# Variants of an antibody Fv against ribosomal protein bS6

The starting design is an antibody Fv modelled against helices and adjoining loops of small ribosomal subunit protein bS6 from Solidesulfovibrio magneticus. All structures and shifts in binding described here come from computation, not experiment.

Target sequence: MRKYEALLLLSPELATDNRQEIVENLKGVLERQGTTMLSVDEWGMKDLAYPVQKKTRGHYTRFEFAAPATAIAEFERIVRITDGVMKFITVKLADKYVPEGA

Starting design: VH: QVQLVQSGAEVKKPGASVKVSCKASGYTFTSLRIHWVRQAPGQGLEWMGYINPEDGDTKYAQNFQDRVTMTRDTSISTAYMELSRLRSDDTAVYYCARGFAAFPDYAILKYWGQGTTVTVSS VL: DIVMSQSPSSLSASVGDRVTITCKSSQSVYYEEKKRNALAWYQQKPGKSPKLLIYWASVRASGVPDRFSGSGSGTDFTLTISSLQPEDFATYYCQQSLSGVTFGQGTKLEIK

The predicted pose of the binder on its target:
Amino acid sequence: MRKYEALLLLSPELATDNRQEIVENLKGVLERQGTTMLSVDEWGMKDLAYPVQKKTRGHYTRFEFAAPATAIAEFERIVRITDGVMKFITVKLADKYVPEGA
Amino acid sequence: QVQLVQSGAEVKKPGASVKVSCKASGYTFTSLRIHWVRQAPGQGLEWMGYINPEDGDTKYAQNFQDRVTMTRDTSISTAYMELSRLRSDDTAVYYCARGFAAFPDYAILKYWGQGTTVTVSS
Amino acid sequence: DIVMSQSPSSLSASVGDRVTITCKSSQSVYYEEKKRNALAWYQQKPGKSPKLLIYWASVRASGVPDRFSGSGSGTDFTLTISSLQPEDFATYYCQQSLSGVTFGQGTKLEIK
Repeated sequence: MRKYEALLLLSPELATDNRQEIVENLKGVLERQGTTMLSVDEWGMKDLAYPVQKKTRGHYTRFEFAAPATAIAEFERIVRITDGVMKFITVKLADKYVPEGA
Repeated sequence: QVQLVQSGAEVKKPGASVKVSCKASGYTFTSLRIHWVRQAPGQGLEWMGYINPEDGDTKYAQNFQDRVTMTRDTSISTAYMELSRLRSDDTAVYYCARGFAAFPDYAILKYWGQGTTVTVSS
Repeated sequence: DIVMSQSPSSLSASVGDRVTITCKSSQSVYYEEKKRNALAWYQQKPGKSPKLLIYWASVRASGVPDRFSGSGSGTDFTLTISSLQPEDFATYYCQQSLSGVTFGQGTKLEIK
């Protein structure tokens, strides 16, 4: 199990409930891959330093999770075809996950 | 919680029309397409088309193109399917369904109404 | 229209059996732009609305037990139930959504 973060940039044009449904679907993709979700952080609507898909704003959501490395490929595969995700990045935070309080 | 609640059963004579309603709740009604699928007794599922509730744009399956009309009323979050010039082989359960917000352009139908039985008999 | 053909049309199996249902499309349902097969599987119990099991040929929907799996590509697809349970008595439908929407004829699974 390795520790990761994923940062998702979601379209400013999404209705709030649609954005929440997208986030829950992507969280579910990770959970079905043997993932331990550590946090889901809504950073909110932000002005972008550069336009993305001709948008100057977007909604950031951050996942922090522990997962086997194989889960990342499946997660990224689904993210790439998910409408409303304009950009994403997945970053490995640690090679081994140690549960909090250990 | 996403919910699609349909109007009650209908009995019609050949040549008449039927209009089935589908009331949506638990999400922004205008943001996602409503699909209509029917199932004749003992038969499989048959897609009829969809409506985009935001602008009223529709796409109909070729077999229904000249008999079906899909509409909506955004003030009450309700979609409608009207089938005209009914025949006995239009006897079926009619479902409304909604896809995923993640895949709005695909008919991956996650949420279904309870179905509306329409019986066409002389 | 893309015709979807399922086989078998019905089958009987015992609890614990491995069950395989096949679905063949008249033309490829592979969506080049997304690099995915636009194929879904549904379960329908008598008197109930269909329930989504699998989408993109192989991705399990939320709440679907991991004994259900989908595989295949292009024109040939398979739904597998690895260890049949009593609650799996149902009719199963495949569905393409690349060009319009069409369903297979259904496969009725009887448990004995």

Residues are numbered sequentially along each chain, not by an antibody scheme. Heavy-chain CDR-H1 meets target Asp17 and Asn18, while CDR-H3 reaches from target Asn18 and Glu21 to Ile81, Thr82 and Asp83. Light-chain CDR-L1 and CDR-L2 lie against target Arg32, Arg77, Ile78 and Ile81. Each mutant is compared with the parent sequence, meaning the best design at that point.

## Heavy-chain L32S with light-chain W56M

Combining heavy-chain L32S and light-chain W56M gives a large predicted loss. In the parent sequence, heavy-chain Leu32 in CDR-H1 grazes target Asn18, and light-chain Trp56 in CDR-L2 rests against target Ile81. The mutant has no reliable modelled placement, and this pairing alone cannot apportion the loss.

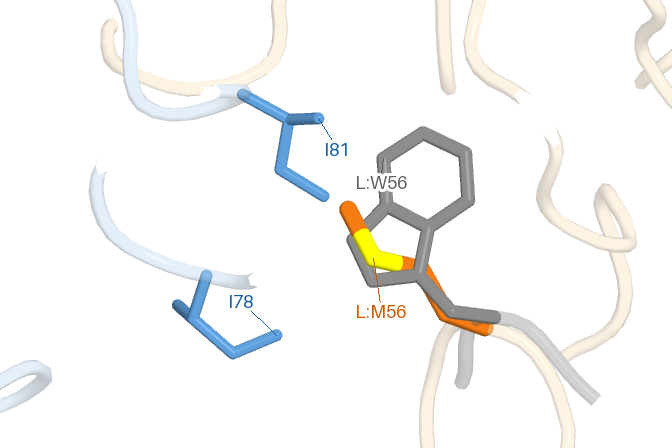
Light-chain W56M beside target Ile78 and Ile81, with the old side chain gray, the new one orange and target residues blue. Throughout, dashed lines are the polar contacts of just the one model drawn; the text counts only contacts that most of the models share.

## Light-chain R60Y

Light-chain R60Y ranks about level with the parent sequence, which is retained. This CDR-L2 position keeps its backbone hydrogen bond to target Arg32, as suits a bond that needs no particular side chain. The tyrosine also lies against that arginine, without evident benefit.

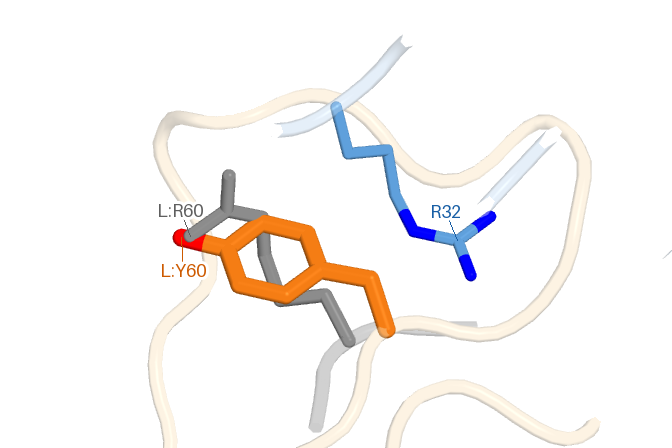
Light-chain R60Y beside target Arg32.

## Heavy-chain L32S

On its own, heavy-chain L32S comes out far behind in the prediction. Leucine's marginal contact with target Asn18 hardly explains why the serine mutant cannot be placed with confidence. The leucine may instead support the shape of the heavy-chain loops.

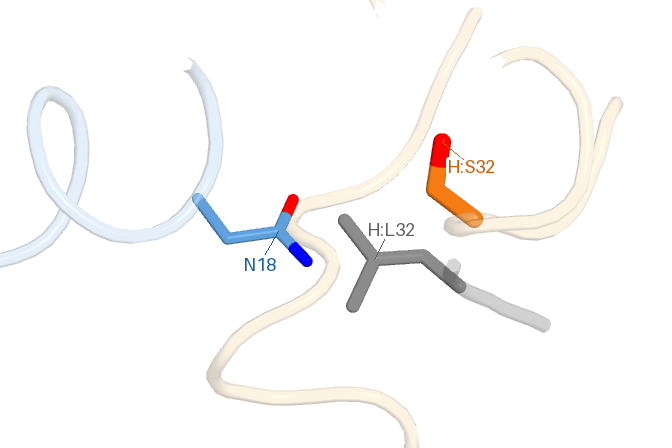
Heavy-chain L32S near target Asn18.

## Light-chain S62W

The light-chain S62W mutant is expected to be a much weaker binder. The CDR-L2 serine only brushes target Arg32, and no dependable arrangement emerges with tryptophan. A bulky indole may not fit at this edge of the interface.

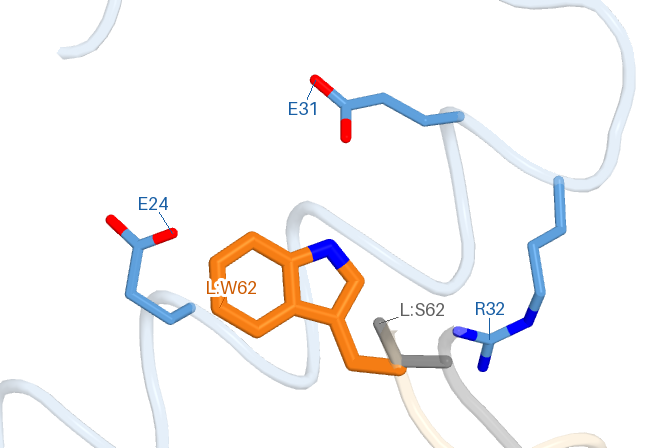
Light-chain S62W with target Glu24, Glu31 and Arg32.

## Light-chain K34Y

Light-chain K34Y underperforms badly in silico. The CDR-L1 lysine lies against target Ile81, whereas the tyrosine mutant's position on the target is uncertain. A rigid, neutral ring is possibly a poor substitute for a flexible, charged chain here.

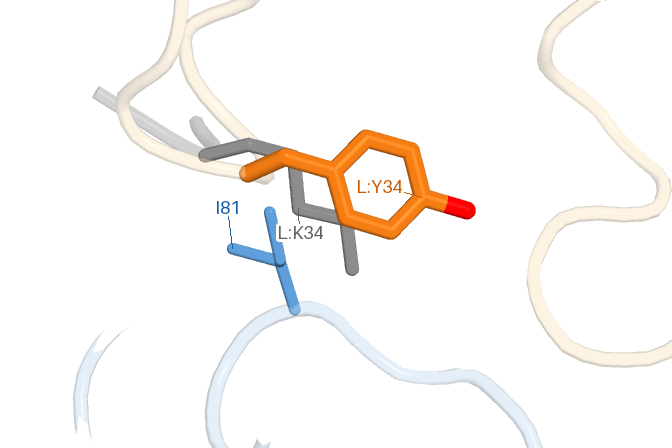
Light-chain K34Y near target Ile81, with the mutant overlaid on the pose of the parent sequence.

## Heavy-chain L32N

Heavy-chain L32N ranks far lower than the parent sequence. Leucine's glancing contact with target Asn18 again gives way to an unresolved complex. Asparagine is close to leucine in size yet fares poorly, as serine does, suggesting that hydrophobic character matters.

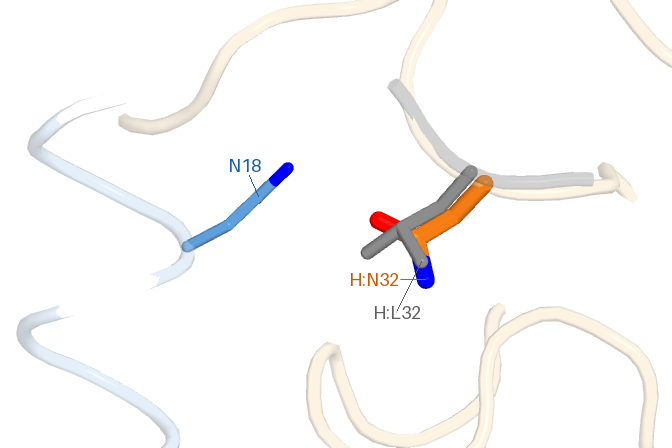
Heavy-chain L32N near target Asn18.

## Heavy-chain A101V

A large predicted loss follows heavy-chain A101V. The CDR-H3 alanine nestles against target Asn18 and Glu21, and the valine mutant finds no convincing fit. The helix surface probably leaves too little room for a branched side chain.

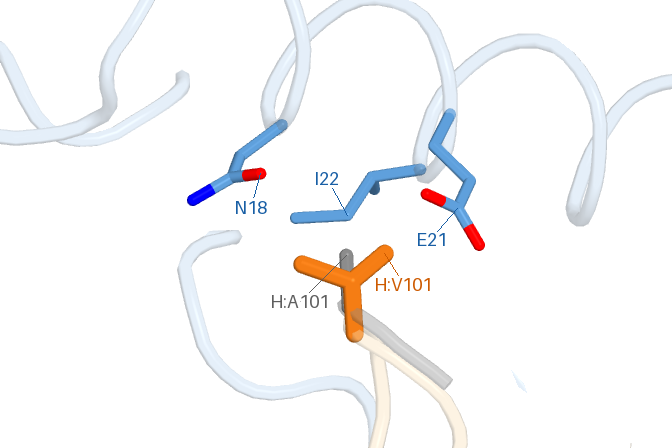
Heavy-chain A101V with target Asn18, Glu21 and Ile22.

## Heavy-chain F100Y

With heavy-chain F100Y, the design comes out behind in the prediction. The CDR-H3 phenylalanine skims target Glu21 and Asn25, while the mutant's contacts cannot be assigned reliably. The added hydroxyl may crowd the site or lack a hydrogen-bonding partner.

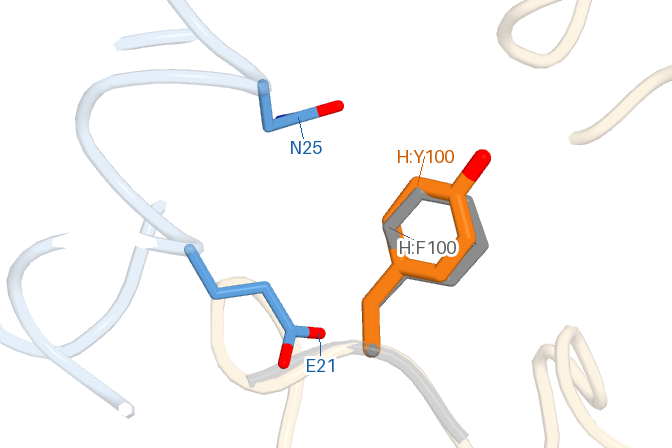
Heavy-chain F100Y beside target Glu21 and Asn25.

## Heavy-chain T28N

Heavy-chain T28N is expected to make a far weaker binder. The CDR-H1 threonine hydrogen-bonds to target Asp17 through both backbone and side chain, but the mutant yields no trustworthy complex. Asparagine, although polar, presumably cannot reproduce the geometry of the threonine hydroxyl.

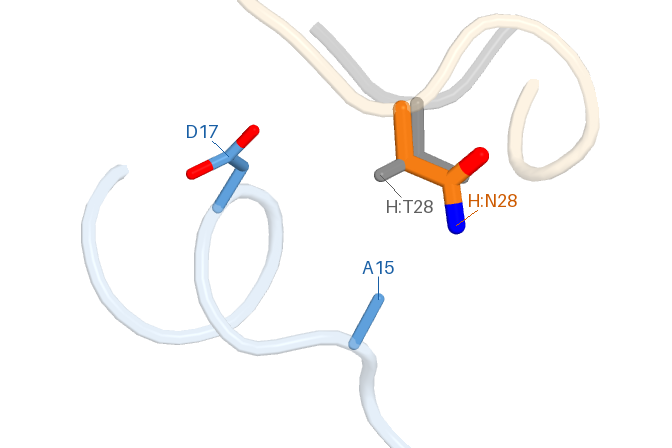
Heavy-chain T28N with target Ala15 and Asp17.

## Heavy-chain A102Y

The heavy-chain A102Y mutant ranks much lower. The CDR-H3 alanine shares a backbone-to-backbone hydrogen bond with target Asp83, which requires the main chains to approach closely. Tyrosine may obstruct that approach, although the mutant's placement is too uncertain to show it.

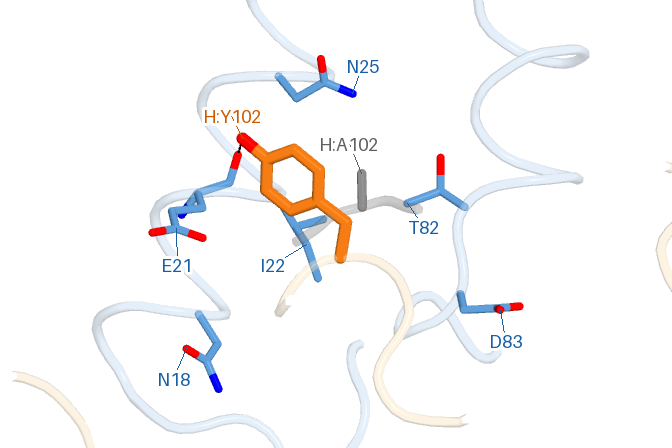
Heavy-chain A102Y among target Asn18, Glu21, Ile22, Asn25, Thr82 and Asp83.

## Heavy-chain R98H with light-chain W56F

Together, heavy-chain R98H and light-chain W56F underperform severely in silico. Heavy-chain Arg98 in CDR-H3 forms a salt bridge with target Glu21, and light-chain Trp56 covers target Ile81. Histidine is shorter and mostly neutral, and phenylalanine offers less surface, so either change could be responsible. The mutant settles into no clear pose, and the starting design remains the parent sequence.

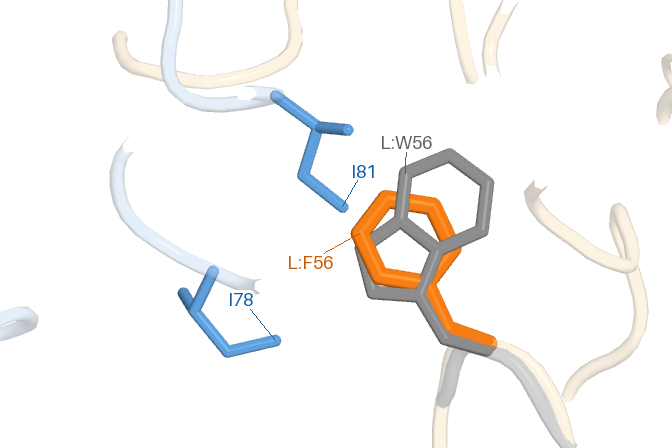
Light-chain W56F near target Ile78 and Ile81, with the mutant overlaid on the pose of the parent sequence.

## Light-chain R36E

Light-chain R36E gives a large predicted gain and is carried forward. The CDR-L1 arginine lies against target Arg77 and Ile81, bringing two positive charges close together. Glutamate keeps both contacts and forms a salt bridge with target Arg77. Turning repulsion into attraction is the likely reason for the gain, which comes even though heavy-chain Phe103 loses its packing against target Thr82.

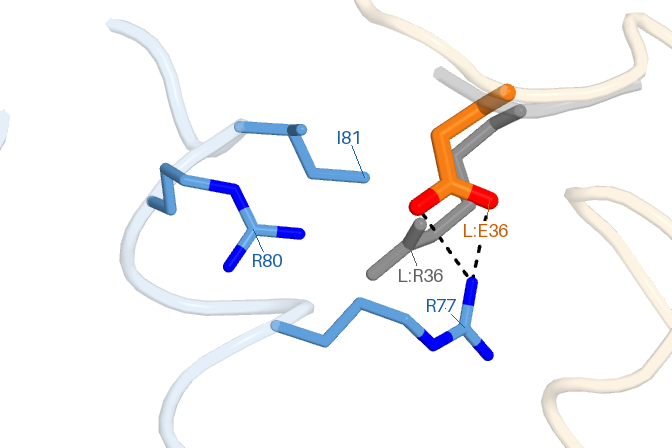
Light-chain R36E with target Arg77, Arg80 and Ile81.

## Heavy-chain S31Y

Heavy-chain S31Y ranks lower than the updated parent sequence and is not kept. The CDR-H1 serine hydrogen-bonds to target Asn18, whereas tyrosine leans on target Ala15 and Asn18 without that bond. The added surface apparently does not repay the lost polar contact.

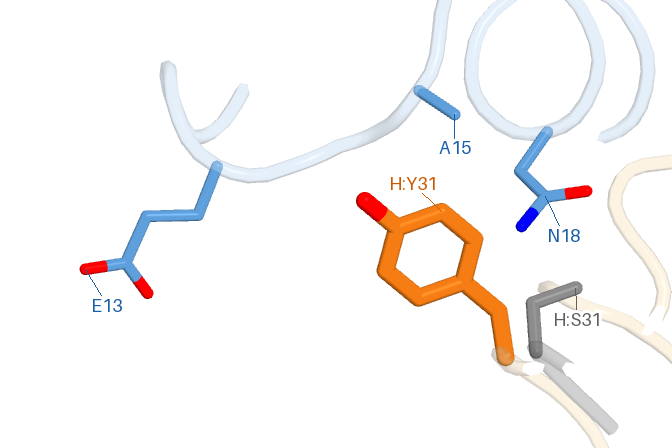
Heavy-chain S31Y with target Glu13, Ala15 and Asn18.

## Heavy-chain F100M

The heavy-chain F100M mutant comes out far ahead in the prediction and becomes the parent sequence. Before the change, phenylalanine sits against target Asn25; methionine makes only faint contact with target Glu21 and Asn25. Elsewhere, target Asp83 loses both an unfavorable approach by heavy-chain Asp105 and a salt bridge with light-chain Lys34.

These contacts do not readily explain the gain. A flexible, nonpolar chain may let CDR-H3 settle more comfortably than a ring does, which would also fit the loss with tyrosine.

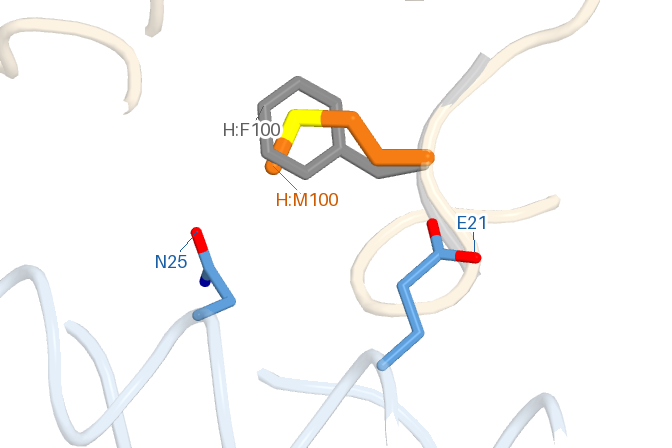
Heavy-chain F100M beside target Glu21 and Asn25.

## Heavy-chain Y27R with heavy-chain R98F

Pairing heavy-chain Y27R and R98F produces a large predicted loss, and neither is kept. Heavy-chain Tyr27 in CDR-H1 scarcely reaches target Asp17, while its arginine replacement hydrogen-bonds to target Asn18 and forms a salt bridge with target Glu21. Heavy-chain Phe98 gives up the original bridge to that glutamate and makes no consistent target contact. Heavy-chain Ala101 gains packing against target Ile22, and light-chain Arg60 loses packing against target Arg32.

Supplying the bridge from another loop thus appears insufficient. Either original residue may also support loop structure, but their effects are not separated.

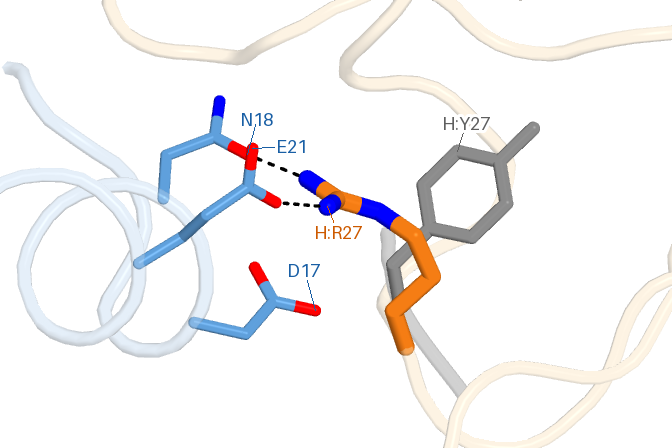
Heavy-chain Y27R with target Asp17, Asn18 and Glu21.

## Light-chain Y31S with light-chain S58D

The mutant carrying light-chain Y31S and S58D outperforms the parent sequence in silico, and both changes are kept. Light-chain position 31 in CDR-L1 has no persistent target contact before or after. In CDR-L2, light-chain Ser58 just reaches target Arg77, whereas aspartate forms a salt bridge with it, at the price of nearing the like charge of target Glu74. Light-chain Lys34 gains a hydrogen bond to the backbone of target Ile81, and light-chain Val59 loses its packing against target Ile78. The new bridge is a plausible cause, but neither change is tested alone.

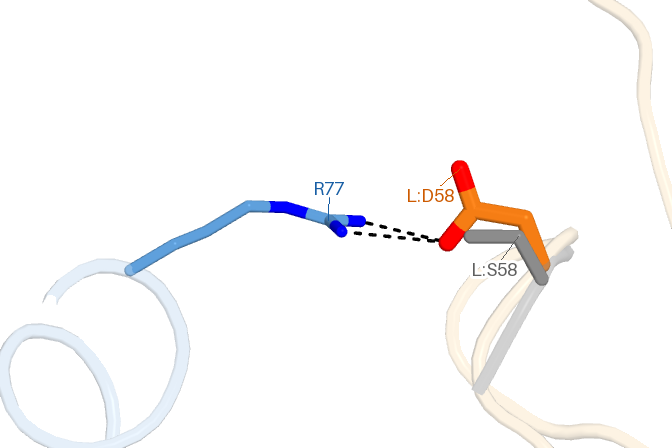
Light-chain S58D beside target Arg77.

## Heavy-chain F100M with light-chain Y31S, R36E and S58D

The highest-ranked design carries these four changes. It is expected to be a much stronger binder than the starting design, and its interface is modelled with confidence.

Final design: VH: QVQLVQSGAEVKKPGASVKVSCKASGYTFTSLRIHWVRQAPGQGLEWMGYINPEDGDTKYAQNFQDRVTMTRDTSISTAYMELSRLRSDDTAVYYCARGMAAFPDYAILKYWGQGTTVTVSS VL: DIVMSQSPSSLSASVGDRVTITCKSSQSVYSEEKKENALAWYQQKPGKSPKLLIYWADVRASGVPDRFSGSGSGTDFTLTISSLQPEDFATYYCQQSLSGVTFGQGTKLEIK

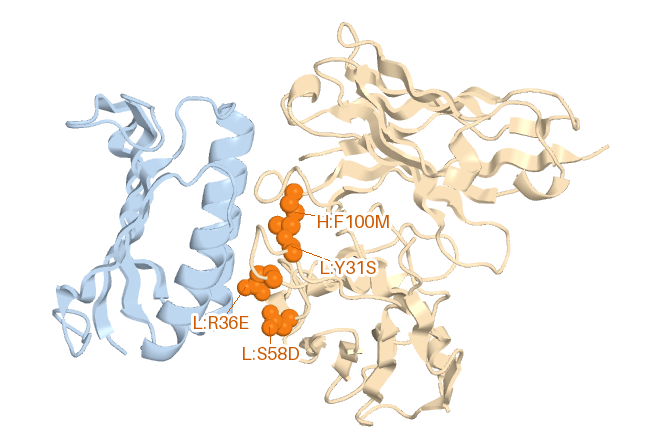
The whole final complex, with the target pale blue, the binder pale orange and side chains that differ from the start as orange spheres.

On the light-chain side, the predictions favor acidic residues facing target Arg77: glutamate at position 36 and, less certainly, aspartate at 58. Light-chain Lys34 and Trp56 join heavy-chain Phe103 around target Ile81. Light-chain Tyr55 hydrogen-bonds to target Asn25, and light-chain position 60 holds target Arg32 through its backbone, accepting arginine or tyrosine.

On the heavy-chain side, they favor small hydroxyl residues at 28 and 31 for target Asp17 and Asn18, and arginine at 98 for target Glu21. Alanines suit the close approach at heavy-chain 101 and 102, with leucine preferred at 32 and methionine over an aromatic ring at 100.

The predictions disfavor positive charge beside target Arg77, polar residues at heavy-chain 32, and added bulk at heavy-chain 31, 101 and 102 or light-chain 34 and 62.